# Reading a nanobody's interface with a DUF6934 protein

The target is a DUF6934 family protein from Spirosomataceae, or possibly one domain of it.

Target sequence: MTEPFYEFTILDKAHRFDFVSIGERIIKKTIIFHQTHHSGIYSLTLADITENQELDVYNVSDNGDMRTILSTVLRTISVFLERYPKAKVVFSGSTPSRTRLYQIAINHELSNFQSRFLIEGYTQKNGFEPFTKNKSYDGFAISVKKP

Starting nanobody: QVQLVESGGGLVQAGGSLRLSCAVSGRTYGPYTVGWFRQAPGKEREFVATIVLGSGRTLYADSVKGRFTISRDTAKNMVFLQMNSLKIEDTALYYCAVSDLPLGLLFTKESDYAYWGQGTQVTVSS

The two are predicted to dock like this:
Amino acid sequence: MTEPFYEFTILDKAHRFDFVSIGERIIKKTIIFHQTHHSGIYSLTLADITENQELDVYNVSDNGDMRTILSTVLRTISVFLERYPKAKVVFSGSTPSRTRLYQIAINHELSNFQSRFLIEGYTQKNGFEPFTKNKSYDGFAISVKKP
Amino acid sequence: QVQLVESGGGLVQAGGSLRLSCAVSGRTYGPYTVGWFRQAPGKEREFVATIVLGSGRTLYADSVKGRFTISRDTAKNMVFLQMNSLKIEDTALYYCAVSDLPLGLLFTKESDYAYWGQGTQVTVSS
Repeated sequence: MTEPFYEFTILDKAHRFDFVSIGERIIKKTIIFHQTHHSGIYSLTLADITENQELDVYNVSDNGDMRTILSTVLRTISVFLERYPKAKVVFSGSTPSRTRLYQIAINHELSNFQSRFLIEGYTQKNGFEPFTKNKSYDGFAISVKKP
Repeated sequence: QVQLVESGGGLVQAGGSLRLSCAVSGRTYGPYTVGWFRQAPGKEREFVATIVLGSGRTLYADSVKGRFTISRDTAKNMVFLQMNSLKIEDTALYYCAVSDLPLGLLFTKESDYAYWGQGTQVTVSS
């Protein structure tokens, strides 16, 4: 662990991860994994948990701690894939700037992740390709390396 | 489960306007891409327009550029297709669809979309 991340509660057979963002405010957040219509491919969603216990995926707050939040997301992907090693997780930021921050977080964790995981970057022109440091991507995929 | 319901179709004279609505209900866990497709009798379903819910970015089929506008109301989980300067060739069953891939992409192919509405008929008369 080379970046700080928030401790999280593992729920729904490791499909939901709840944590508390502590920054300018105290904000309940969740990370949810759900299967896509492509077999074996999962997506994830980062959301605020509102006072009504509803999920806000569109107005996800910036609490001054976005790097810590994104490092937390990467850790939940690791936990999810250890429990579901045949899955592939596809994700991006809710904005282009948040996608850039994911790329920075991935770069920072790359040496730890590459021993166990295959990391791919997505561009609209080229589709998925092996993740290359310092190349811009529109999205990412992480899966367990095959033995 | 995610459900989509289109409304706003009907009969309209050529040159007229019509606004289609797509209500997205059920649990969705991320900003996705919503698309409009249409199918004329005896033809394959074709792409019309798409919008990325998170960013608001849009893309249109060449046949509708400048005449159709796609928009969204994320608070109400609604997507709209404003259709102006309608032509007889726009007569079709119009479907909305939503992708379950949160990549922020302008998807144009049917295979990119996971959930589909039942469609709403638009008939343009001369």

Numbering runs sequentially along each chain, without an antibody scheme. The site spans target strands carrying His34, Ser43, Thr45, Val90 and Tyr122, and loops carrying His37, Tyr58 and Ser92. The binder approaches mainly through its CDR1 and CDR3 loops.

All structures and binding effects here are computed, and only experiments could confirm them. Each round edits the incumbent, the best design so far, and is compared with it.

## 1. L53V

Does shortening this CDR2 leucine matter?

Result: The predicted effect is neutral, so the incumbent stays. Leucine and valine both merely graze target Tyr58, which suggests there is little packing to lose.

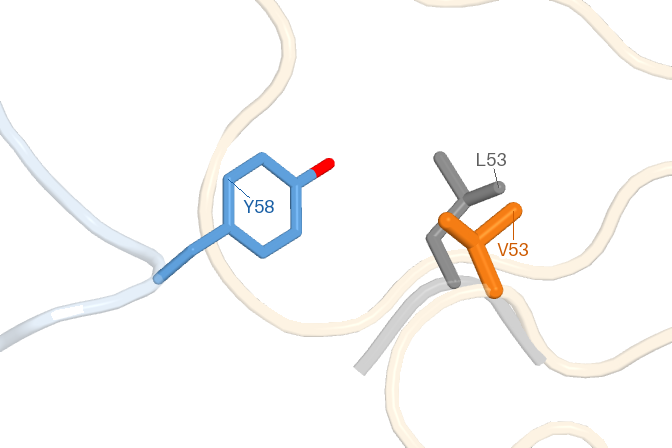
L53V beside Tyr58, with the old side chain gray, the new one orange and target residues blue. Dashes in these pictures mark polar contacts in a single prediction; the text goes by what most predictions agree on, which may be fewer bonds.

## 2. G30L and L105V

What happens when CDR1 gains a leucine and CDR3 trades one for valine?

Result: The pair is predicted to strengthen binding and becomes the incumbent. Binder Leu30, like the glycine, only brushes the target. Val105 keeps the leucine's packing on target Tyr122 and adds Gln124 and Asp138, while binder Leu103 also reaches Tyr122. The shorter branch may seat CDR3 more closely, though neither edit is tested alone.

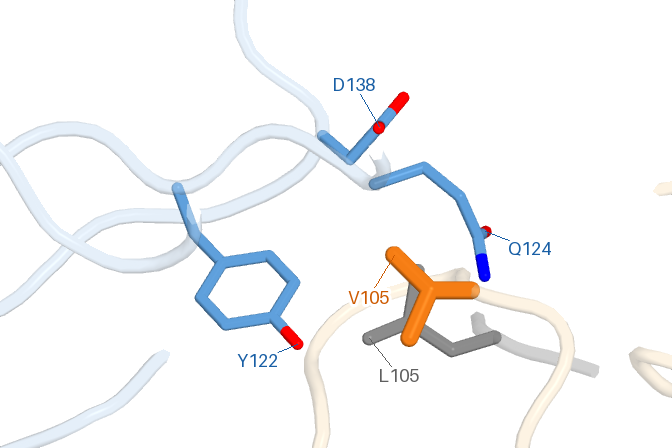
L105V with target Tyr122, Gln124 and Asp138.

## 3. G104K and V105L

How does CDR3 respond to two longer side chains in a row?

Result: The predicted effect is strongly negative, and both edits are dropped. Binder Gly104 lay lightly against target Ser92 and Asp138, and Val105 packed around Tyr122, but the variant has no reliable pose. Since the starting design accommodates Leu105, lysine is the likelier obstacle.

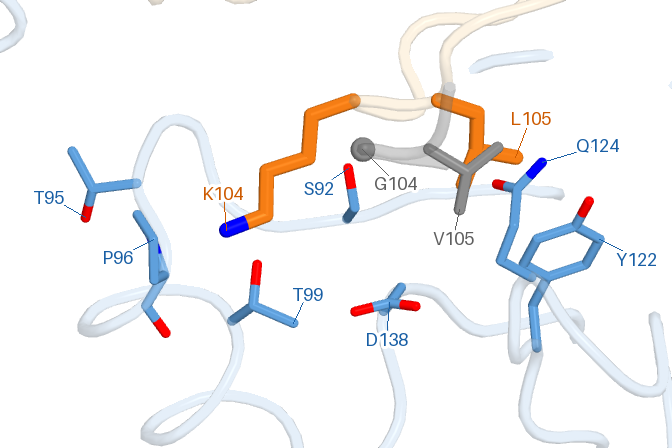
G104K and V105L near target Ser92, Tyr122, Gln124 and Asp138.

## 4. L30E and S55T

What do an acid in CDR1 and an extra methyl in CDR2 bring?

Result: Predicted binding is about unchanged, and the incumbent remains. Binder Glu30 hydrogen-bonds to target Thr45, which leucine only skimmed, and Thr55 rests on target Pro96 as serine did. The new bond may only repay the cost of taking a carboxylate out of water.

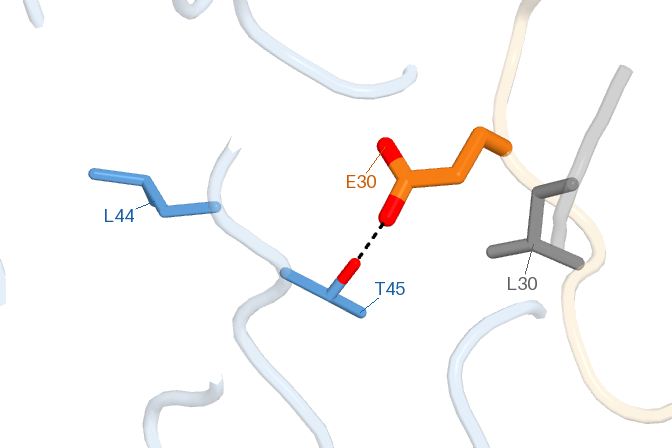
L30E near target Leu44 and Thr45, with the old binder laid onto the new pose.

## 5. L106G

What follows from removing this CDR3 side chain?

Result: The edit is predicted to strengthen binding greatly and is carried forward. Leucine and glycine both hydrogen-bond to target Gln124 through the backbone, but binder Leu103 now gains a backbone bond with target Gly139. Glycine's flexibility plausibly lets the loop settle against that strand.

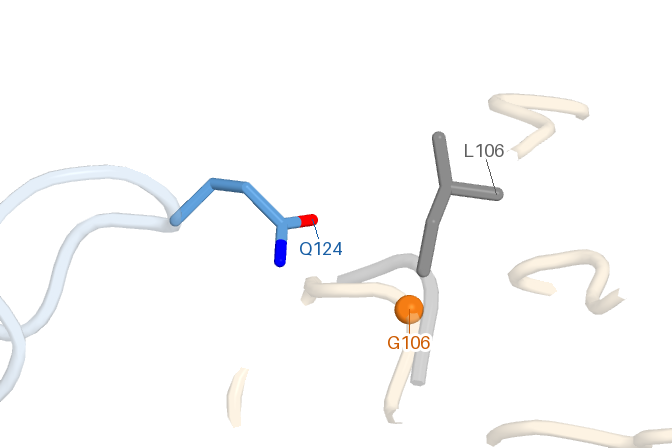
L106G beside target Gln124.

## 6. P31Y and D112E

How do an aromatic ring in CDR1 and a longer acid in CDR3 fare?

Result: The predicted effect is positive, giving a new incumbent. Binder Glu112 hydrogen-bonds to target His38, where aspartate only grazed His37, so extra reach may help. Tyr31 gives up proline's backbone bond to target Tyr58. Binder Tyr32 and Phe107 gain packing on target Ser43 and Tyr122 respectively, while the Gly139 bond disappears. The credit cannot be divided.

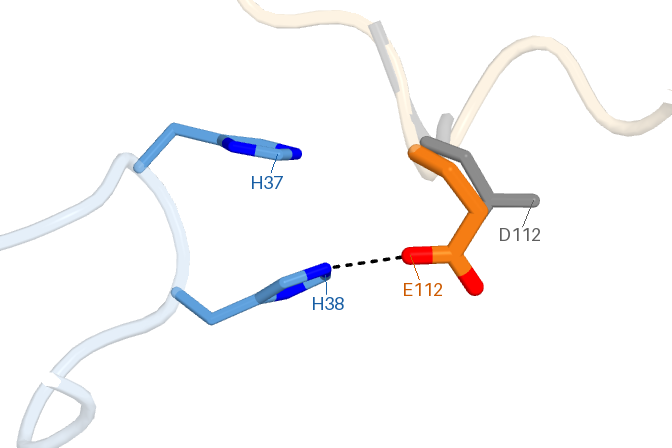
D112E with target His37 and His38.

## 7. T28L and F107W

What does added bulk in CDR1 and CDR3 do?

Result: It is predicted to weaken binding sharply, so the incumbent holds. Binder Thr28 packed on target Val57 and Phe107 on Tyr122; their replacements just brush Tyr58 and Gln124. Binder Pro102 also loses its backbone pairing with target Ser92. Either larger side chain could be displacing the loops.

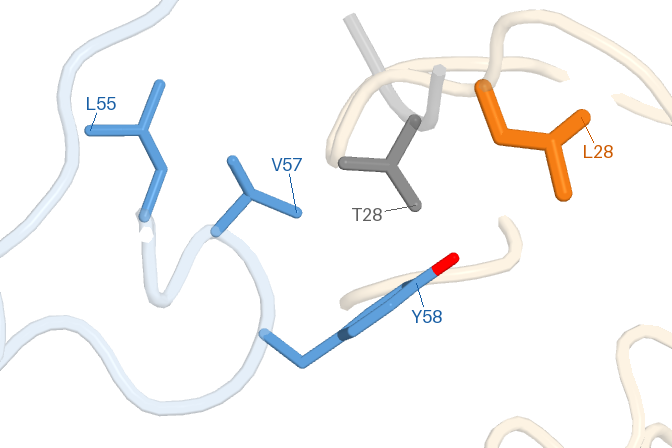
T28L near target Leu55, Val57 and Tyr58.

## 8. S111D

Does a negative charge at this CDR3 position make a difference?

Result: Little changes in predicted binding, and serine stays. The binder's backbone bond to target His37 persists and extends to His38. Because the main chain makes these contacts, the side chain probably matters little.

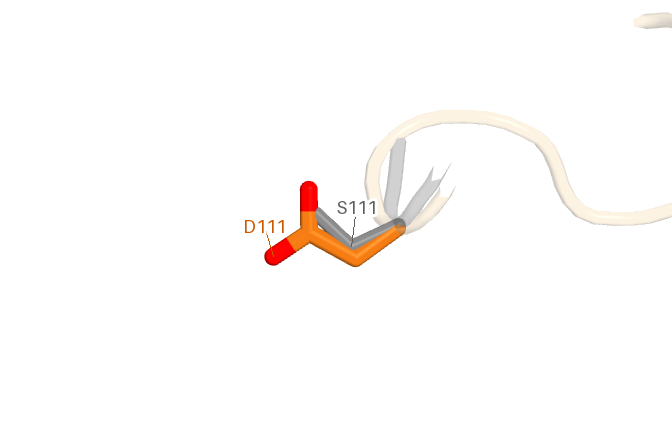
S111D, with no target residue close enough to be drawn.

## 9. T28S and P102G

What comes of trimming a residue in each of CDR1 and CDR3?

Result: Together the edits are predicted to strengthen binding, and both are kept. Binder Pro102 packed on target Ser43, Val90 and Phe91. Gly102 retains its backbone pairing with Ser92 and adds backbone bonds to Phe91 and Ser43, plausibly because glycine has the amide hydrogen that proline lacks.

Binder Ser28 loosens threonine's contact with target Val57, and Ser55 leaves Pro96. However, binder Tyr29 gains backbone bonds to target His34 and Thr45, and Tyr32 bonds to His34. Either edit may contribute.

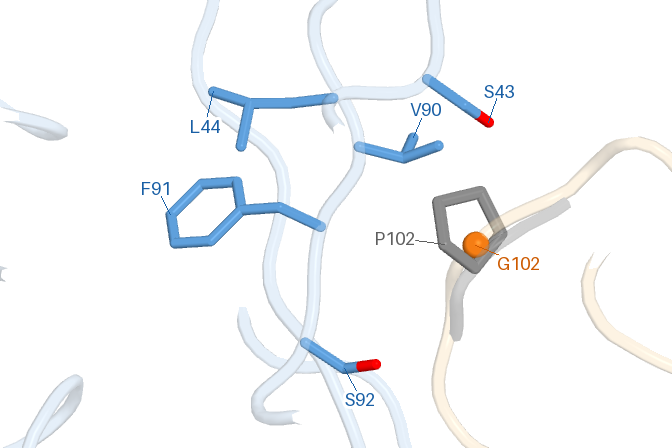
P102G with target Ser43, Val90, Phe91 and Ser92.

## 10. D100L and Y113N

How does CDR3 take an acid turned hydrophobic and a tyrosine turned amide?

Result: The pair is predicted to weaken binding severely and is discarded. No dependable pose emerges. Binder Asp100 hydrogen-bonded to the side chain and backbone of target His37, which leucine's side chain cannot do. Tyr113 only grazed His37, making Asp100 the likelier loss, although the tyrosine might support the loop.

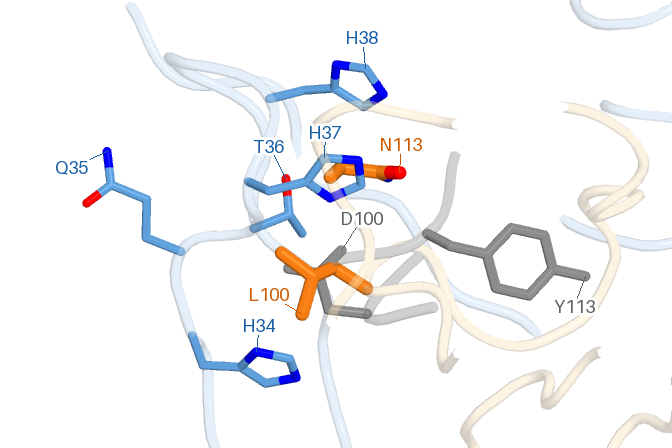
D100L and Y113N near target Thr36, His37 and His38, with the variant laid onto the earlier pose.

## 11. G104P and E112N

What if CDR3 gets a rigid ring and loses a charge?

Result: The predicted effect is large and negative; the incumbent stands. Binder Pro104 packs on target Ser92 and Asp138 but loses glycine's backbone bond to Ser92. Asn112, shorter than glutamate, drops the bond to target His38. The salt bridge from binder Arg57 to target Asp138 and the Gly102 pairing with Phe91 also go, suggesting a distorted loop.

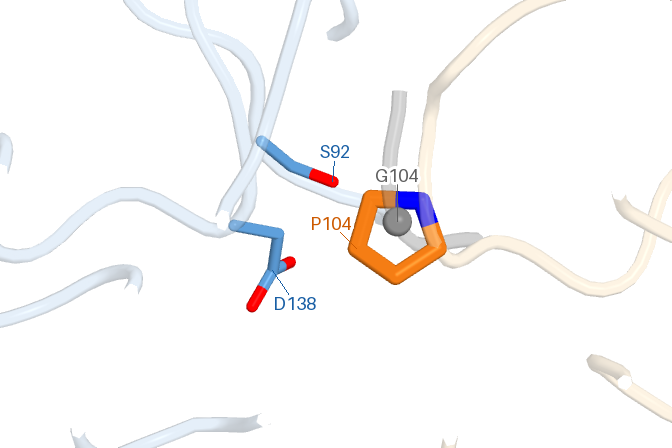
G104P with target Ser92 and Asp138.

## 12. Y32H and G104Q

What is the effect of a smaller CDR1 ring alongside a CDR3 glutamine?

Result: These edits are predicted to weaken binding greatly and are set aside. Binder Tyr32 hydrogen-bonded to target His34 and Thr45; histidine hardly reaches Thr45. Gln104 keeps the bond to target Ser92 and packs on Ser94, yet the Arg57 salt bridge and Gly102's bonds to Ser43 and Phe91 vanish. Replacing Gly104 may crowd the loop, though it always comes with another edit.

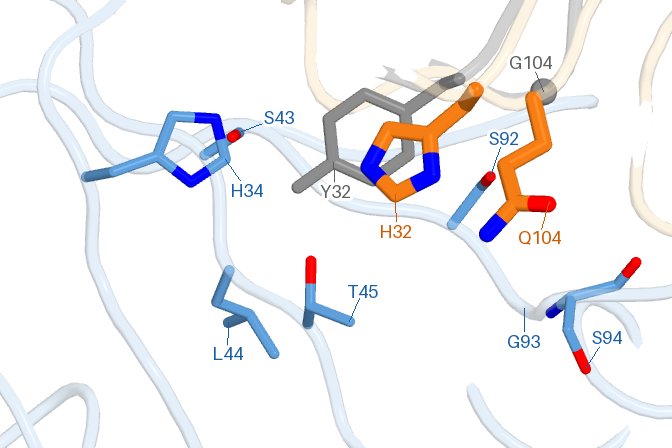
Y32H and G104Q near target His34, Thr45, Ser92 and Ser94.

## 13. L30G and G102P

What happens when these CDR1 and CDR3 positions revert to their starting residues?

Result: The predicted effect is negative, so neither reversion is kept. Binder Gly30 loses leucine's packing on target His34. Pro102 regains packing on Ser43, Val90 and Phe91 but gives up the backbone bonds to Ser43 and Phe91, and binder Tyr29 loses its backbone bonds too. This fits a preference for glycine at 102 without isolating it.

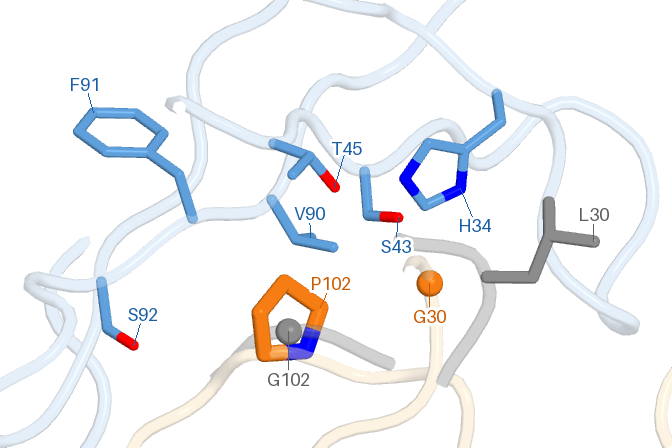
L30G and G102P near target His34, Ser43, Phe91 and Ser92.

## 14. L103Q

How does a polar residue of similar size compare with this CDR3 leucine?

Result: Glutamine is predicted to weaken binding substantially, and leucine stays. Binder Leu103 sat against target Val90, Tyr122 and Phe128, a hydrophobic patch ill suited to an amide. Gln103 lies by Thr45 and Ser94 instead, and neighboring Gly102 loses its backbone bonds. Leucine therefore appears to hold the loop in register.

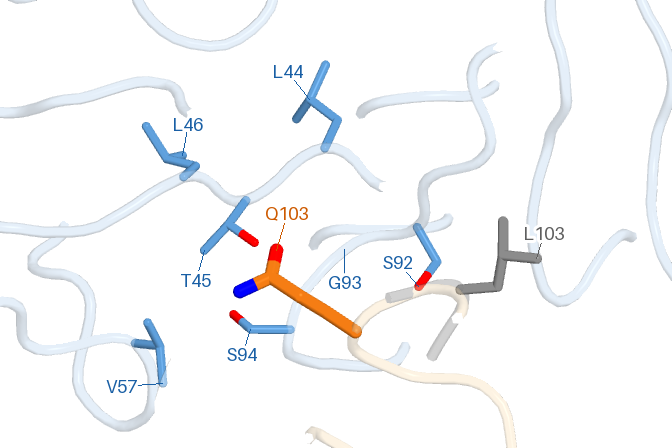
L103Q near target Thr45, Ser92 and Ser94, with the old binder laid onto the new pose.

## 15. L30T and S111Q

Do a CDR1 threonine and a longer polar residue in CDR3 shift the balance?

Result: The predicted effect is neutral, leaving the incumbent in place. Binder Thr30 packs on target His34 as leucine did, and Gln111 preserves the backbone bond to His37. Both positions seem tolerant.

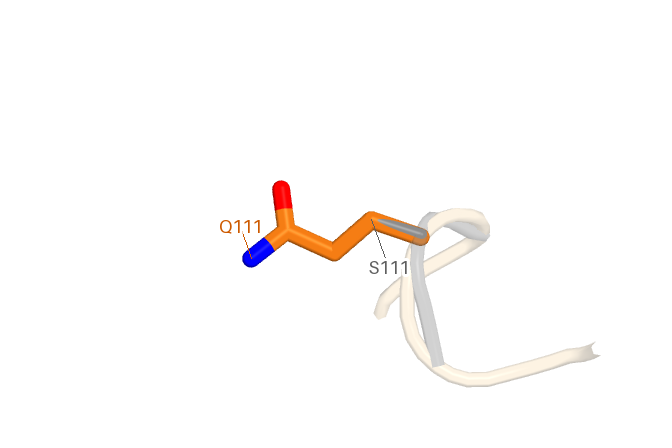
S111Q, with no target residue near enough to show.

## 16. L59W and S111D

What does a CDR2 tryptophan do when paired with this CDR3 aspartate?

Result: Predicted binding stays about level, and neither edit is adopted. Binder Trp59 packs on target Gln124, which leucine scarcely met. Asp111 again bonds through its backbone to target His37 and His38, while binder Glu112 loses its His38 bond. These changes may cancel or simply be minor.

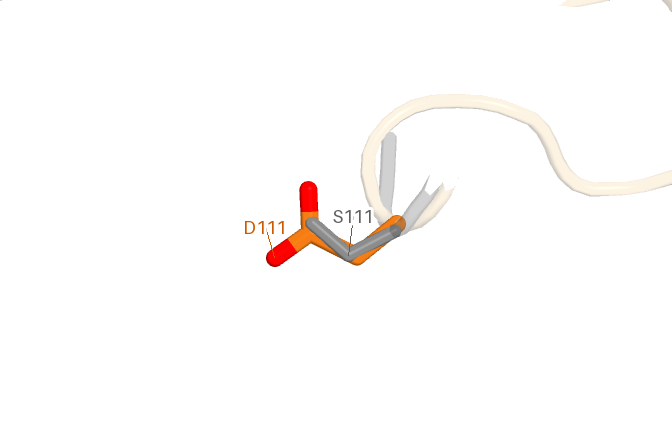
S111D, drawn without target residues because none is close enough.

## 17. A114T

How much does a slightly larger residue late in CDR3 matter?

Result: The predicted effect is strongly negative, so alanine remains. Both residues pack on target His37, and that contact does not explain the drop. In CDR1, binder Tyr29 loses its packing on target Ile32 and its backbone bonds to His34 and Thr45. The branched side chain may shift the whole binder.

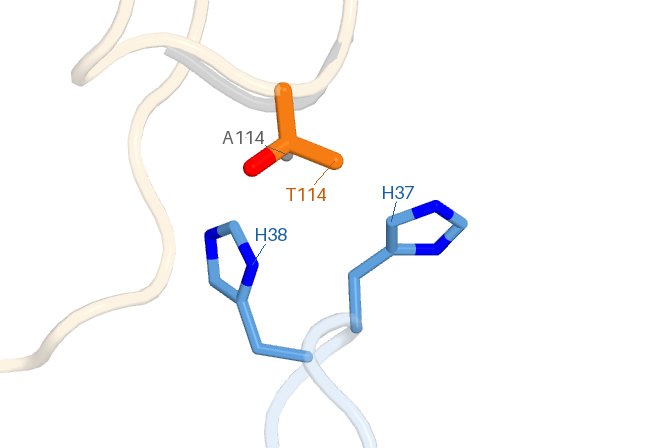
A114T near target His37 and His38, with the old binder laid onto the new pose.

## 18. S28M and G102Y

What do a CDR1 methionine and a CDR3 tyrosine contribute?

Result: They are predicted to weaken binding markedly and are not kept. Binder Ser28 brushed the target around Val57, whereas Met28 finds no steady partner. Tyr102 keeps the backbone bonds to target Ser43 and Phe91 and packs on Thr45 and Ser92, but loses the backbone pairing with Ser92. Binder Tyr29 and Tyr32 lose their bonds to target His34, so the added bulk may push CDR1 aside.

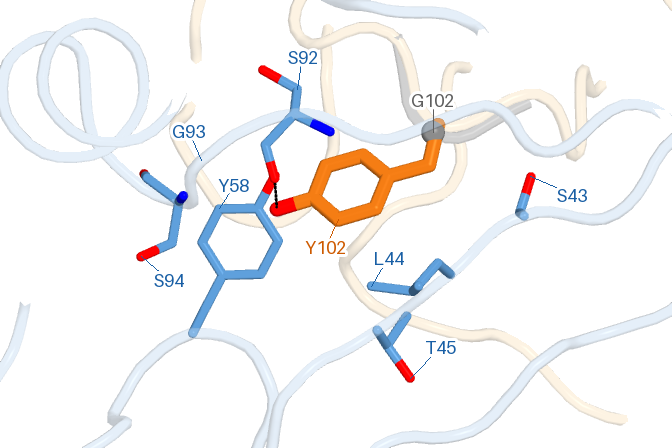
G102Y near target Ser43, Thr45 and Ser92.

## The resulting design

The best design is the incumbent from round 9, carrying T28S, G30L, P31Y, P102G, L105V, L106G and D112E. It is predicted to bind far more strongly than the start, with a confidently modelled interface.

Final sequence: QVQLVESGGGLVQAGGSLRLSCAVSGRSYLYYTVGWFRQAPGKEREFVATIVLGSGRTLYADSVKGRFTISRDTAKNMVFLQMNSLKIEDTALYYCAVSDLGLGVGFTKESEYAYWGQGTQVTVSS

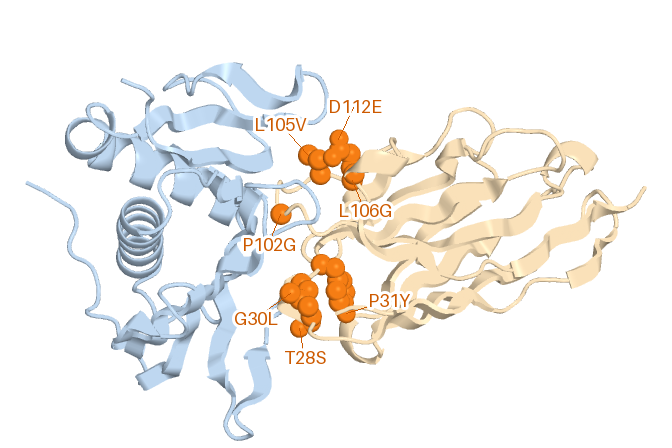
The final complex, with the target pale blue, the binder pale orange and side chains that differ from the start as orange spheres.

## What this target wants

The predictions favor a CDR3 that offers backbone hydrogen bonds beside a hydrophobic anchor. Binder Gly102 bonds to target Ser43, Phe91 and Ser92, Gly104 to Ser92, and Gly106 to Gln124. Leu103 covers the target's Val90, Tyr122 and Phe128, with compact Val105 and aromatic Phe107 also on Tyr122.

At target His37, the favored binder residues are a hydrogen-bonding Asp100 and a small Ala114. Binder Tyr29 and Tyr32 engage target His34 and Thr45, while Arg57 complements target Asp138. Binder positions 30, 53, 55, 59 and 111 tolerate the alternatives tried, apart from a possible cost for glycine at 30.

The clearest things to avoid in the binder, each shown by a single edit, are glutamine at 103, leucine at 106 and threonine at 114. Paired edits also argue, less directly, against bulk at 28, 102 and 107, any replacement of Gly104, and loss of the hydrogen-bonding side chains at 32 and 100.